Target, the sterol-binding protein from the Bacteroidota/Chlorobiota group: MAIETLHDLFEAYQKNFVPERAEGIDATFQLHLSGEGGGDFVLRVRDGHLTIEEGVAENPTTTLRASARDWIDLSLGRANPMTLMMTGRLKVSGSIPMATKFQSMFRTG

Starting nanobody, numbered sequentially along its chain: EVQLVESGGGLVQPGGSLRLSCAASGFALSDYMMAWFRQAPGKEREGVSGIEVSNGTTYYADSVKGRFTISSDNAKNTVYLQMNSLRPEDTAVYYCARDDYPPGRELVAAMNIYWGKGTLVTVSS

Here is the predicted structure of the unmutated complex.
């Protein structure tokens, strides 16, 4: 399956989410994704469930800012997130440990 | 286990110098990009400097160029940040970081970066 849009990507997030790896986690991730096909999205992990909605959360645990293209590329392993942060193309505020943990909640391979 | 332990932070007057150390264990530095980031209260965590340890290529934020120097010592598995001509706006918690790229999986949902616990640098008269 080709992932070309944020819709495709978020559908893949939902399909690959592993509830057991999110036990005890209650976190809200705010994405502000700029450029063509972008937007504002709230990814909530709670009670072993992932929900993804367009919008702006009042008190997100972590806020992440990038272009939509860069976000898709880093999610597909085509860009190094540390390099994106070093060059200001990925910005992260709030809980950094939770942002890092978010990666672990998805199926590998 | 991957561990990054920062040290060398403290209180210093404007114009002063500090040297931060990041002692790494559980991996060899030469295989990775290592970096220093900083975060002031209420601000985004921002990149300060990075080094590709295998080839010595370095990166610096514009705000620190000419004042800060990153280096590594592979024998000690340690990365350093020499900070000269410090200013109040350099006040932050400084974090050592290691990348985990490429991730070895088809879907990467966010970022996978190993972070140290940080060391506080306060620049104040």
């Amino acid at each position: 399956m080709a992932i070309e849009t944020l819709h495709d990507l978020f559908e893949a997030y939902q399909k690959n989410f592993v509830p057991e790896r999110a036990e005890g986690i209650d976190a809200t991730f705010q994405l502000h994704l700029s450029g063509e096909g972008g937007g504002d999205f709230v990814l909530r992990v709670r009670d072993g469930h992932l929900t993804i909605e367009e919008g702006v959360a009042e008190n997100p645990t972590t806020t992440l800012r990038a272009s939509a293209r860069d976000w898709i590329d880093l999610s597909l392993g085509r860009a190094n997130p540390m390099t994106l942060m070093m060059t200001g193309r990925l910005k992260v505020s709030g809980s950094i440990p939770m942002a890092t943990k978010f990666q672990s909640m998805f199926r590998t391979g | 286990e991957v561990q990054l332990v920062e040290s060398g932070g403290g209180l210093v007057q404007p114009g002063g110098s500090l040297r931060l150390s990041c002692a790494a264990s559980g991996f060899a530095l030469s295989d990775y990009m290592m970096a220093w980031f900083r975060q002031a209260p209420g601000k985004e965590r921002e990149g300060v400097s990075g080094i590709e340890v295998s080839n010595g290529t370095t990166y610096y934020a514009d705000s620190v160029k000419g004042r800060f120097t990153i280096s590594s010592d592979n024998a000690k598995n340690t990365v350093y940040l020499q900070m000269n001509s410090l200013r109040p706006e350099d006040t932050a918690v400084y974090y050592c970081a290691r990348d985990d790229y490429p991730p070895g999986r088809e879907l990467v949902a966010a970022m996978n970066i190993y972070w140290g616990k940080g060391t506080l640098v306060t620049v104040s008269s």

Every structure and binding outcome here is a computed prediction, not a measurement.

## Candidate 1

With the starting nanobody as the reference, two CDR3 residues change: Gly104 to Asp and Asn112 to Leu. Gly104 has no steady contact, while Asn112 rests against the target's helical Gln103.

The predicted verdict is an improved binder, so this becomes the reference. Asp104 only grazes target Thr108, Leu112 stays against Gln103, and binder Met111 now reaches target Leu64. Extra nonpolar packing may help, though neither replacement can be credited alone.

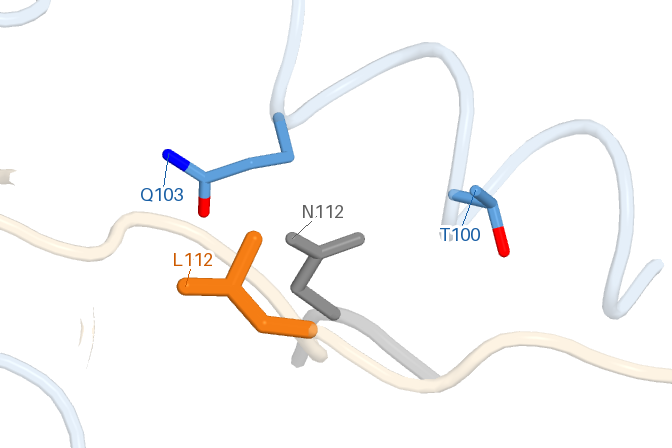
Asn112 to Leu beside target Thr100 and Gln103, with the old side chain gray, the new one orange and target residues blue. Throughout, dashed lines are the polar contacts of just the one model drawn; a bond that most other predictions lack is treated as absent in the text.

## Candidate 2

Next in CDR3 come Ala109 to Pro and Ala110 to Asn. Ala109 touches target Tyr13 and Phe106, and both alanines hydrogen-bond through their backbones to target Gln103.

The pair is predicted to stabilize the complex and is carried forward. Those two bonds disappear, but Pro109 nestles among target Tyr13, Phe102 and Phe106, and Asn110 bonds to the backbone of target Leu74 and Ser75. Proline plausibly stiffens the loop while fitting the aromatic pocket, and asparagine adds a polar anchor.

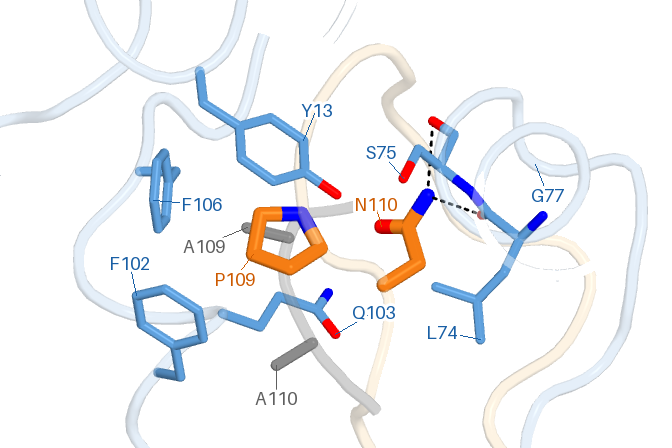
Ala109 to Pro and Ala110 to Asn among target Tyr13, Leu74, Ser75, Phe102 and Phe106.

## Candidate 3

The CDR3 replacements are Arg98 to Met and Leu107 to Val. Arg98 skims target Met82. Leu107 lies against target Ile3 and Ala12, and its backbone bonds to target Asn16 and Ser75.

Predicted recognition is poorer than in the reference, which stands. Met98 remains marginal. Val107 keeps Ala12 and Asn16 and adds target Leu76, but loses Ile3 and its Ser75 bond, perhaps because valine is too short.

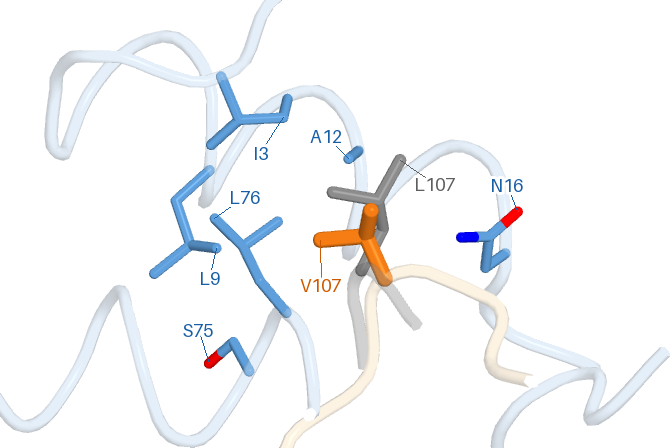
Leu107 to Val near target Ile3, Ala12, Asn16 and Leu76.

## Candidate 4

This candidate combines Arg105 to Thr and Val108 to Met in CDR3. Arg105 touches target Thr108 and sits near the like-charged target Arg21. Val108 contacts target Asn16 and Phe106.

The predicted verdict is a greatly impaired binder. Thr105 removes the charge pairing, and Met108 reaches target Gln103, Phe106 and Thr108 while bonding to the Ser75 backbone. However, binder Leu107 and Asn110 each lose a hydrogen bond, suggesting that the changes unsettle neighboring anchors.

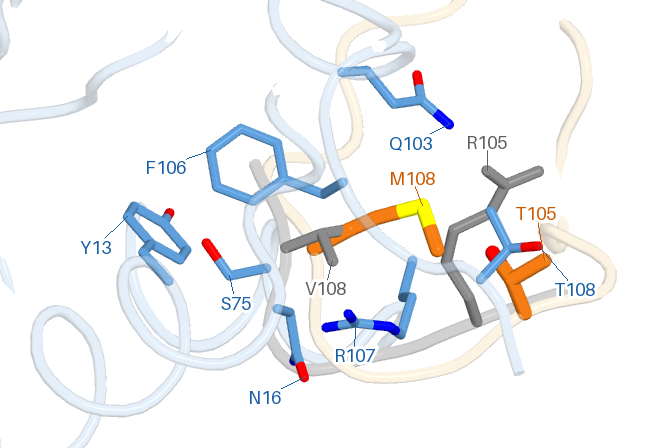
Arg105 to Thr and Val108 to Met near target Asn16, Gln103, Phe106 and Thr108.

## Candidate 5

Ala35 to Asp in CDR1 accompanies Tyr101 to Ser in CDR3. Ala35 touches target Met82. Tyr101 covers the target loop from Arg78 to Asn80 and bonds to the Gly77 backbone.

The pair is predicted to destabilize the complex severely. No reliable binding arrangement emerges, so there are no new contacts to inspect. A charge beside methionine and the loss of a broad ring are both plausible causes.

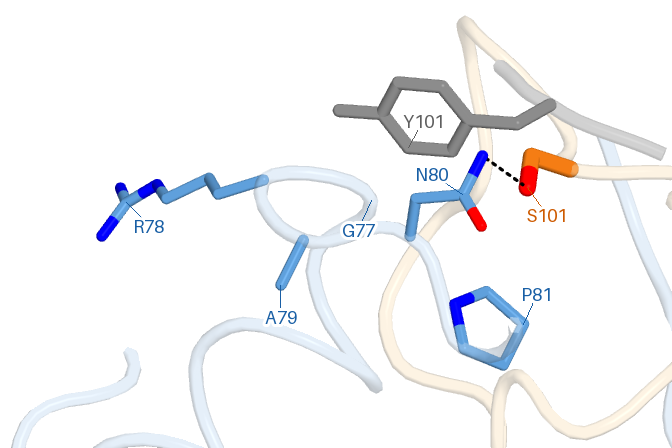
Tyr101 to Ser at the target segment from Gly77 to Pro81.

## Candidate 6

The replacements are Met33 to Ile in CDR1 and Tyr101 to Phe. Met33 leans on target Met82, while Tyr101 covers the target loop and bonds to Gly77.

Predicted recognition improves, making this the reference. Ile33 keeps the Met82 contact, and Phe101 spans target Gly77 to Asn80 without the hydrogen bond. The hydroxyl appears dispensable when the ring remains, although the gain could come from either position.

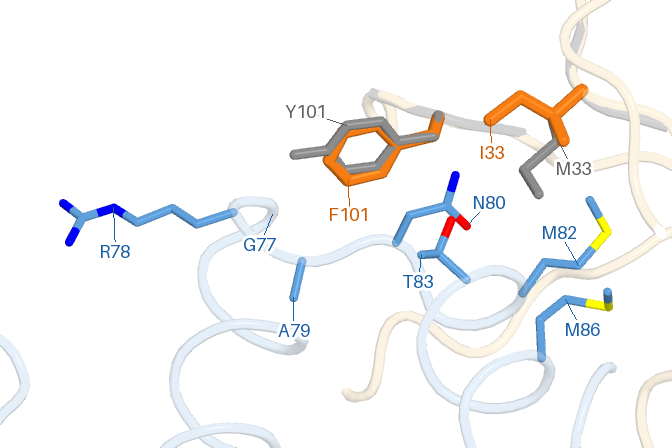
Met33 to Ile and Tyr101 to Phe beside target Gly77 to Asn80 and Met82.

## Candidate 7

Asn55 to Asp in CDR2 joins Met111 to Val, Leu112 to Arg and Ile113 to Val in CDR3. Asn55 has no lasting contact. Met111 touches target Leu64, Trp71, Leu90 and Ala99, and Ile113 touches target Pro81 and Met82. The backbones of Met111 and Leu112 bond to target Gln103.

The predicted verdict is an improved binder, and all four replacements enter the reference. Asp55 still makes no steady contact. Val111 retains Leu64 and Trp71, both Gln103 bonds survive, and Arg112 lies against target Thr100 and Gln103. Val113 keeps its partners and adds a backbone bond to Thr100. The smaller valines may let the loop seat more closely.

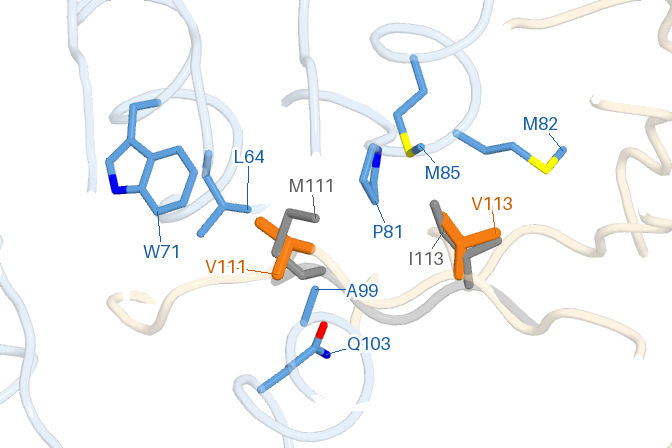
Met111 to Val and Ile113 to Val among target Leu64, Trp71, Pro81 and Met82.

## Candidate 8

Here the replacements are Asp104 to Leu and Leu107 to Ala. Asp104 shares a backbone hydrogen bond with target Gly109. Leu107 touches target Ile3 and Ala12 and bonds to Asn16 and Ser75.

The pair is predicted to destabilize the complex and is dropped. Leu104 trades its bond for contact with target Gly77, and Ala107 keeps only the Asn16 bond. Alanine probably leaves the nonpolar patch uncovered.

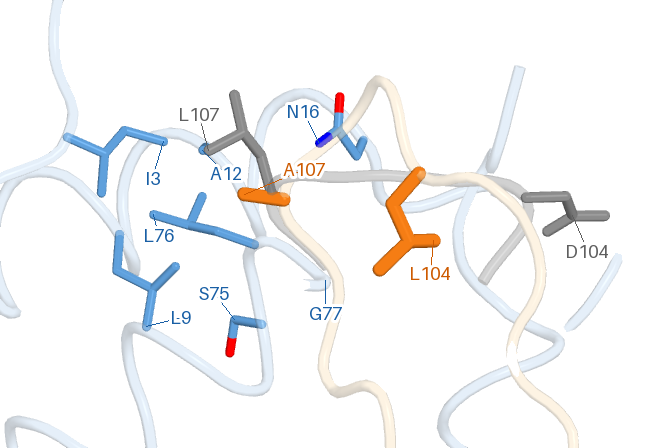
Asp104 to Leu and Leu107 to Ala near target Ile3, Ala12, Asn16 and Gly77.

## Candidate 9

CDR3 receives Asp100 to Phe, Phe101 to Asn, Asp104 to Glu and Leu107 to Phe. Asp100 brushes target Gln103, Phe101 covers target Gly77 to Asn80, Asp104 bonds to target Gly109, and Leu107 holds its patch at target Ile3 and Ala12.

Predicted recognition is far poorer than in the reference. Phe100 hardly reaches target Asn80, and Asn101 and Glu104 make no steady contact. Phe107 touches target Met1, Ile3 and Leu76 but gives up Ala12 and the Asn16 bond. The losses probably add up.

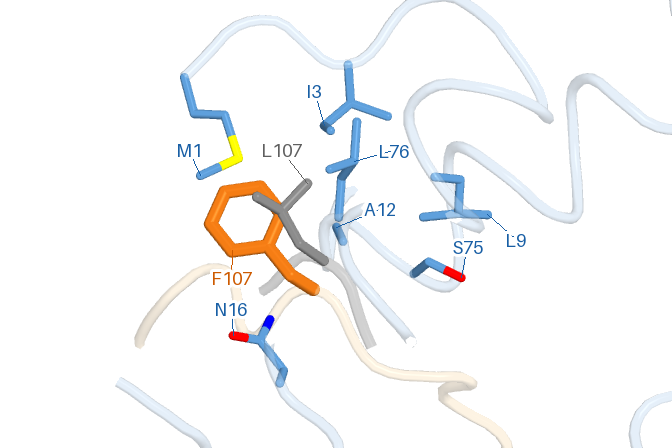
Leu107 to Phe near target Met1, Ile3, Ala12 and Leu76.

## Candidate 10

This candidate carries Leu107 to Ile and Val111 to Tyr. Leu107 touches target Ile3 and Ala12 and bonds to Asn16 and Ser75, while Val111 meets target Leu64 and Trp71.

The predicted verdict is a much weaker binder. Ile107 adds target Tyr13 and Leu76 but loses its Ser75 bond. Tyr111 exchanges a backbone bond to target Gln103 for a bond to Ala99, and binder Arg45, Phe101 and Pro103 each lose a contact. Bulk at 111 or altered branching at 107 may displace the loop.

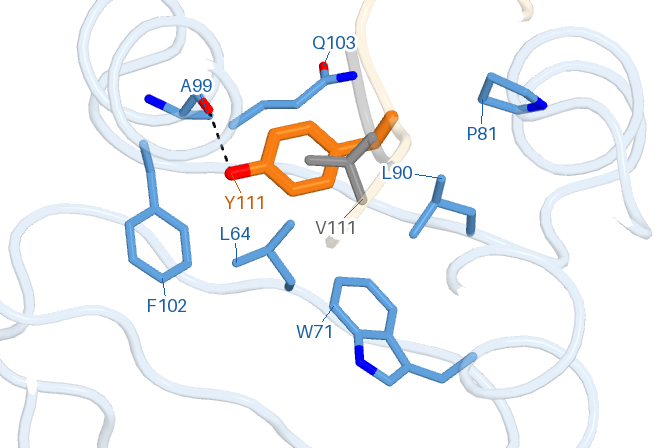
Val111 to Tyr among target Leu64, Trp71, Ala99 and Gln103.

## Candidate 11

The replacements are Arg105 to Ser and Pro109 to Leu. Arg105, near target Arg21, touches target Thr108 and bonds to the backbone of Gln103 and Phe106. Pro109 sits among target Tyr13, Phe102 and Phe106.

The pair is predicted to destabilize the complex greatly. Ser105 keeps only Thr108, Leu109 loses Phe106, and binder Asp104 and Leu107 each lose a bond. Relief from charge repulsion apparently cannot offset losing arginine's bonds and proline's shape together.

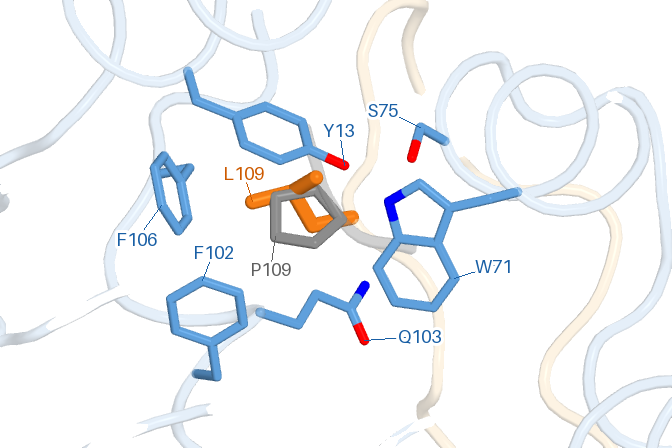
Pro109 to Leu beside target Tyr13, Phe102 and Phe106.

## Candidate 12

Phe101 to Leu is paired with Asp104 to Glu. Phe101 lies along target Gly77 to Asn80, and Asp104 bonds to the target Gly109 backbone.

Predicted recognition falls far below that of the reference. Leu101 finds no stable contact, and Glu104 only brushes target Thr108 and Gly109. Nonpolar character alone seems insufficient at 101, where a flat ring may be needed.

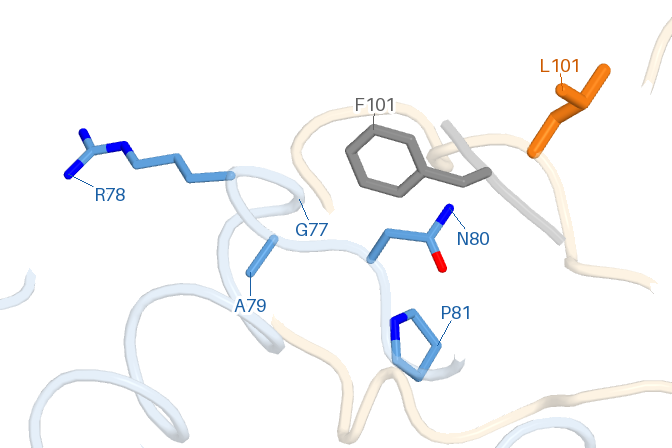
Phe101 to Leu beside target Gly77 to Pro81.

## Candidate 13

This candidate makes Pro109 to Ala and Asn110 to Gly. Pro109 occupies the target's aromatic pocket, and Asn110 bonds to target Leu74, Ser75 and Gln103.

The predicted verdict is a severely impaired binder. Ala109 keeps target Tyr13 and Phe106 but loses Phe102, and Gly110 makes only glancing contacts. The loop probably loses both rigidity and its polar anchor.

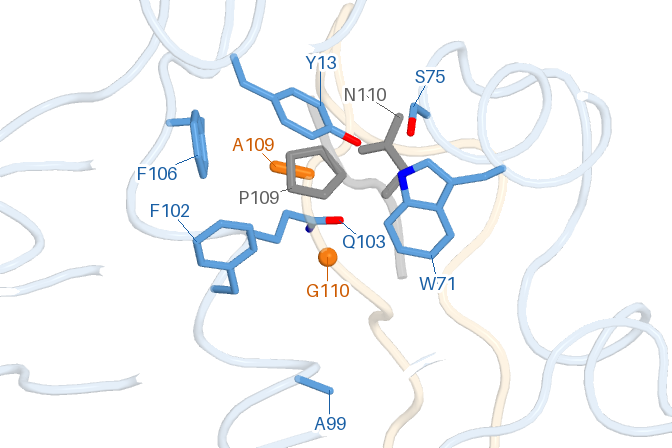
Pro109 to Ala and Asn110 to Gly near target Tyr13, Ser75, Phe102, Gln103 and Phe106.

## Candidate 14

The CDR3 replacements are Ala97 to Val and Glu106 to Lys. Both old residues are peripheral, with Ala97 grazing target Met82 and Glu106 grazing target Asn16, Ser75 and Leu76.

The pair is predicted to destabilize the complex strongly. The binder shifts, with Val97 meeting Met82 and Lys106 meeting target Gln103, while binder Phe101 loses target Arg78 and Ala79. Added bulk or reversed charge could drive the movement, but the contacts cannot say which.

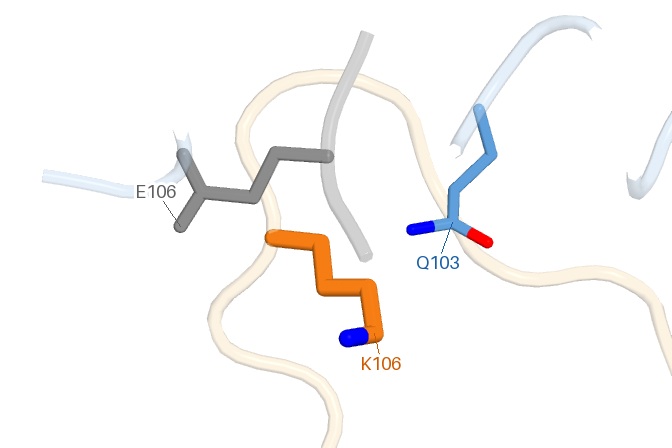
Glu106 to Lys beside target Gln103, with the old binder laid onto the new pose.

## Candidate 15

Phe101 to Asn and Asp104 to Glu now appear on their own. Again, Phe101 covers target Gly77 to Asn80 and Asp104 bonds to target Gly109.

Predicted recognition is poorer than in the reference. Asn101 has no persistent contact, and Glu104 loses the backbone bond. The drop is smaller than in candidate 9, implicating that candidate's additional phenylalanines. It is also smaller than with Leu101 in candidate 12, a difference the contacts do not clearly explain.

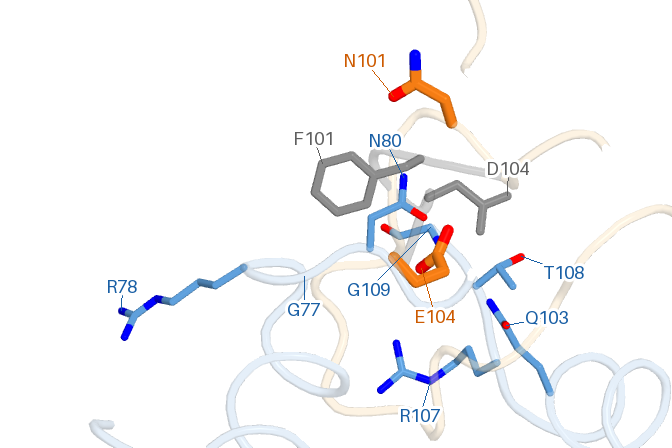
Phe101 to Asn and Asp104 to Glu near target Gly77, Asn80, Thr108 and Gly109.

## Candidate 16

The replacements are Leu107 to Tyr and Val108 to Phe. Leu107 touches target Ile3 and Ala12, while Val108 touches target Asn16 and Phe106. Both bond to target Ser75.

The predicted verdict is a greatly impaired binder. Tyr107 moves to target Leu76 and Gly109, and Phe108 spreads across target Leu9, Ala12, Tyr13 and neighboring residues. Binder Phe101, Pro103 and Asp104 all lose interactions, so the two rings probably rearrange the loop to fit.

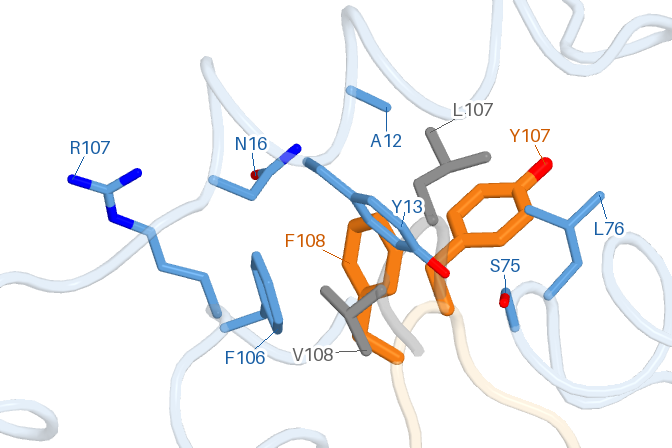
Leu107 to Tyr and Val108 to Phe near target Ala12, Tyr13, Asn16 and Leu76.

## Candidate 17

Pro109 to Ile accompanies Asn110 to Thr. Pro109 contacts target Tyr13, Phe102 and Phe106, and Asn110 bonds to target Leu74, Ser75 and Gln103.

The pair is predicted to destabilize the complex severely. Ile109 retains only Tyr13, and Thr110 touches Gln103 without any of those bonds. Similar size and polarity seem not to reproduce the geometry of proline and asparagine.

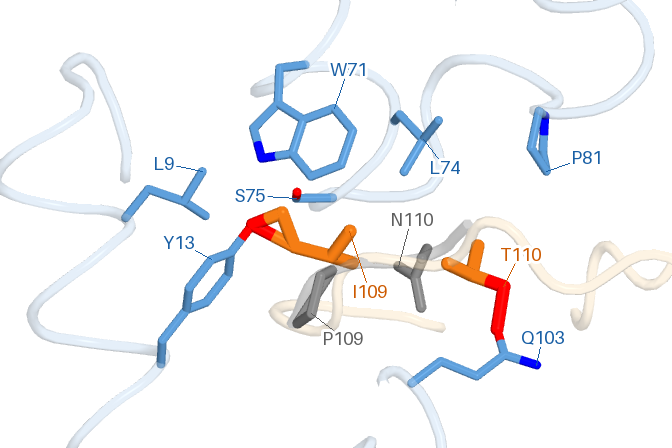
Pro109 to Ile and Asn110 to Thr near target Tyr13, Leu74, Ser75 and Gln103.

## Candidate 18

This candidate combines Ile33 to Met and Asn110 to Gly. Ile33 rests on target Met82, while Asn110 bonds to target Leu74, Ser75 and Gln103.

Predicted recognition is much poorer than in the reference. Met33 keeps Met82, but Gly110 merely skims target Tyr13 and Leu74. Since earlier references tolerate Met33, the missing asparagine is the likelier cause.

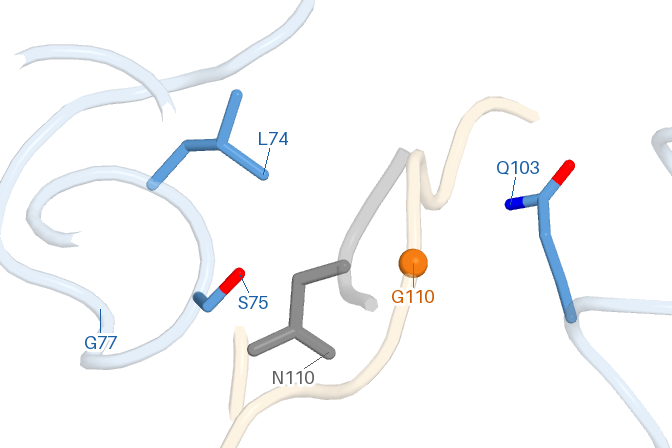
Asn110 to Gly beside target Leu74, Ser75 and Gln103.

## Candidate 19

CDR3 receives Ala97 to Trp, Arg98 to Gln, Leu107 to Gly and Pro109 to Tyr. Ala97 and Arg98 graze target Met82, Leu107 covers target Ile3 and Ala12, and Pro109 fills the aromatic pocket.

The predicted verdict is a severely impaired binder, with no dependable placement on the target. Crowding by two large rings and the loss of leucine's packing are possible causes that cannot be separated.

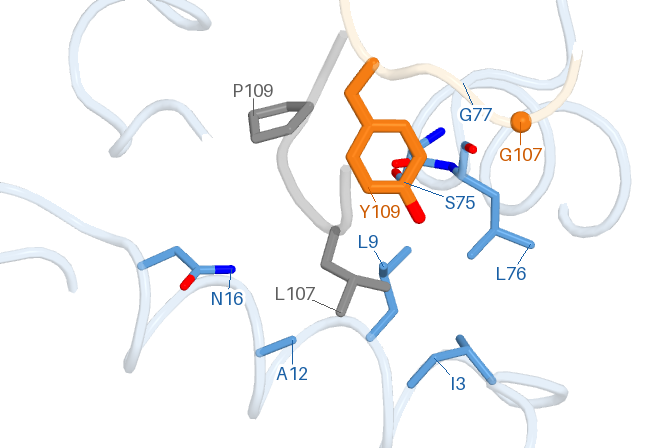
Leu107 to Gly and Pro109 to Tyr near target Ile3, Ala12, Asn16 and Ser75, with the variant laid onto the earlier design's pose.

## What the predictions favor

Candidate 7, which builds on candidates 1, 2 and 6, is the best design. It has a confidently modeled interface and is predicted to bind far better than the starting nanobody.

Its sequence: EVQLVESGGGLVQPGGSLRLSCAASGFALSDYIMAWFRQAPGKEREGVSGIEVSDGTTYYADSVKGRFTISSDNAKNTVYLQMNSLRPEDTAVYYCARDDFPPDRELVPNVRVYWGKGTLVTVSS

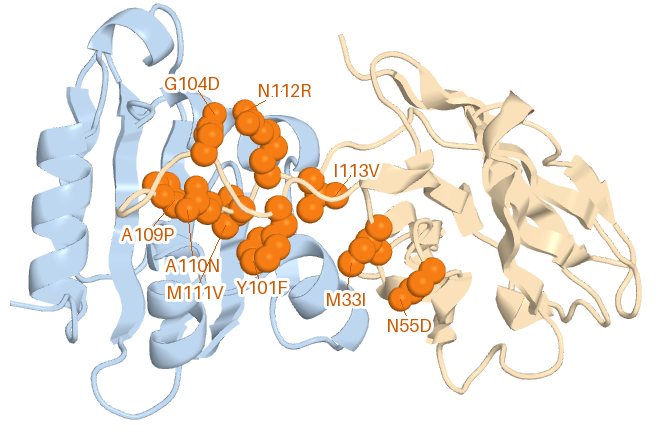
The whole final complex, with the target pale blue, the binder pale orange and side chains that differ from the start as orange spheres.

The predictions favor a precisely shaped CDR3, though replacements are always tested in groups and individual preferences remain inferences. At its center, binder Pro109 fits among target Tyr13, Phe102 and Phe106, and Asn110 bonds to target Leu74, Ser75 and Gln103. Leucine suits binder position 107, against target Ile3 and Ala12. Compact valines suit 108, 111 and 113, where the backbone bonds to target Ser75, Gln103 and Thr100, respectively. Binder Asp104, Arg105 and Arg112 add further hydrogen bonds.

The target loop from Gly77 to Asn80 favors an aromatic ring at binder position 101, with binder Asp99 bonding to Asn80. Target Met82, Met85, Met86 and Ile96 form a nonpolar surface, covered by binder Ile33, Ala35, Phe37, Trp115 and the stem of Arg45.

The predictions disfavor combinations that remove the ring at 101, replace Leu107 or the Pro109 and Asn110 pair, or put large rings at 108 or 111. Charge at 35, bulk at 97 and charge reversal at 106 also warrant caution. On this target, new contacts are a poor trade when they cost the loop its existing anchors.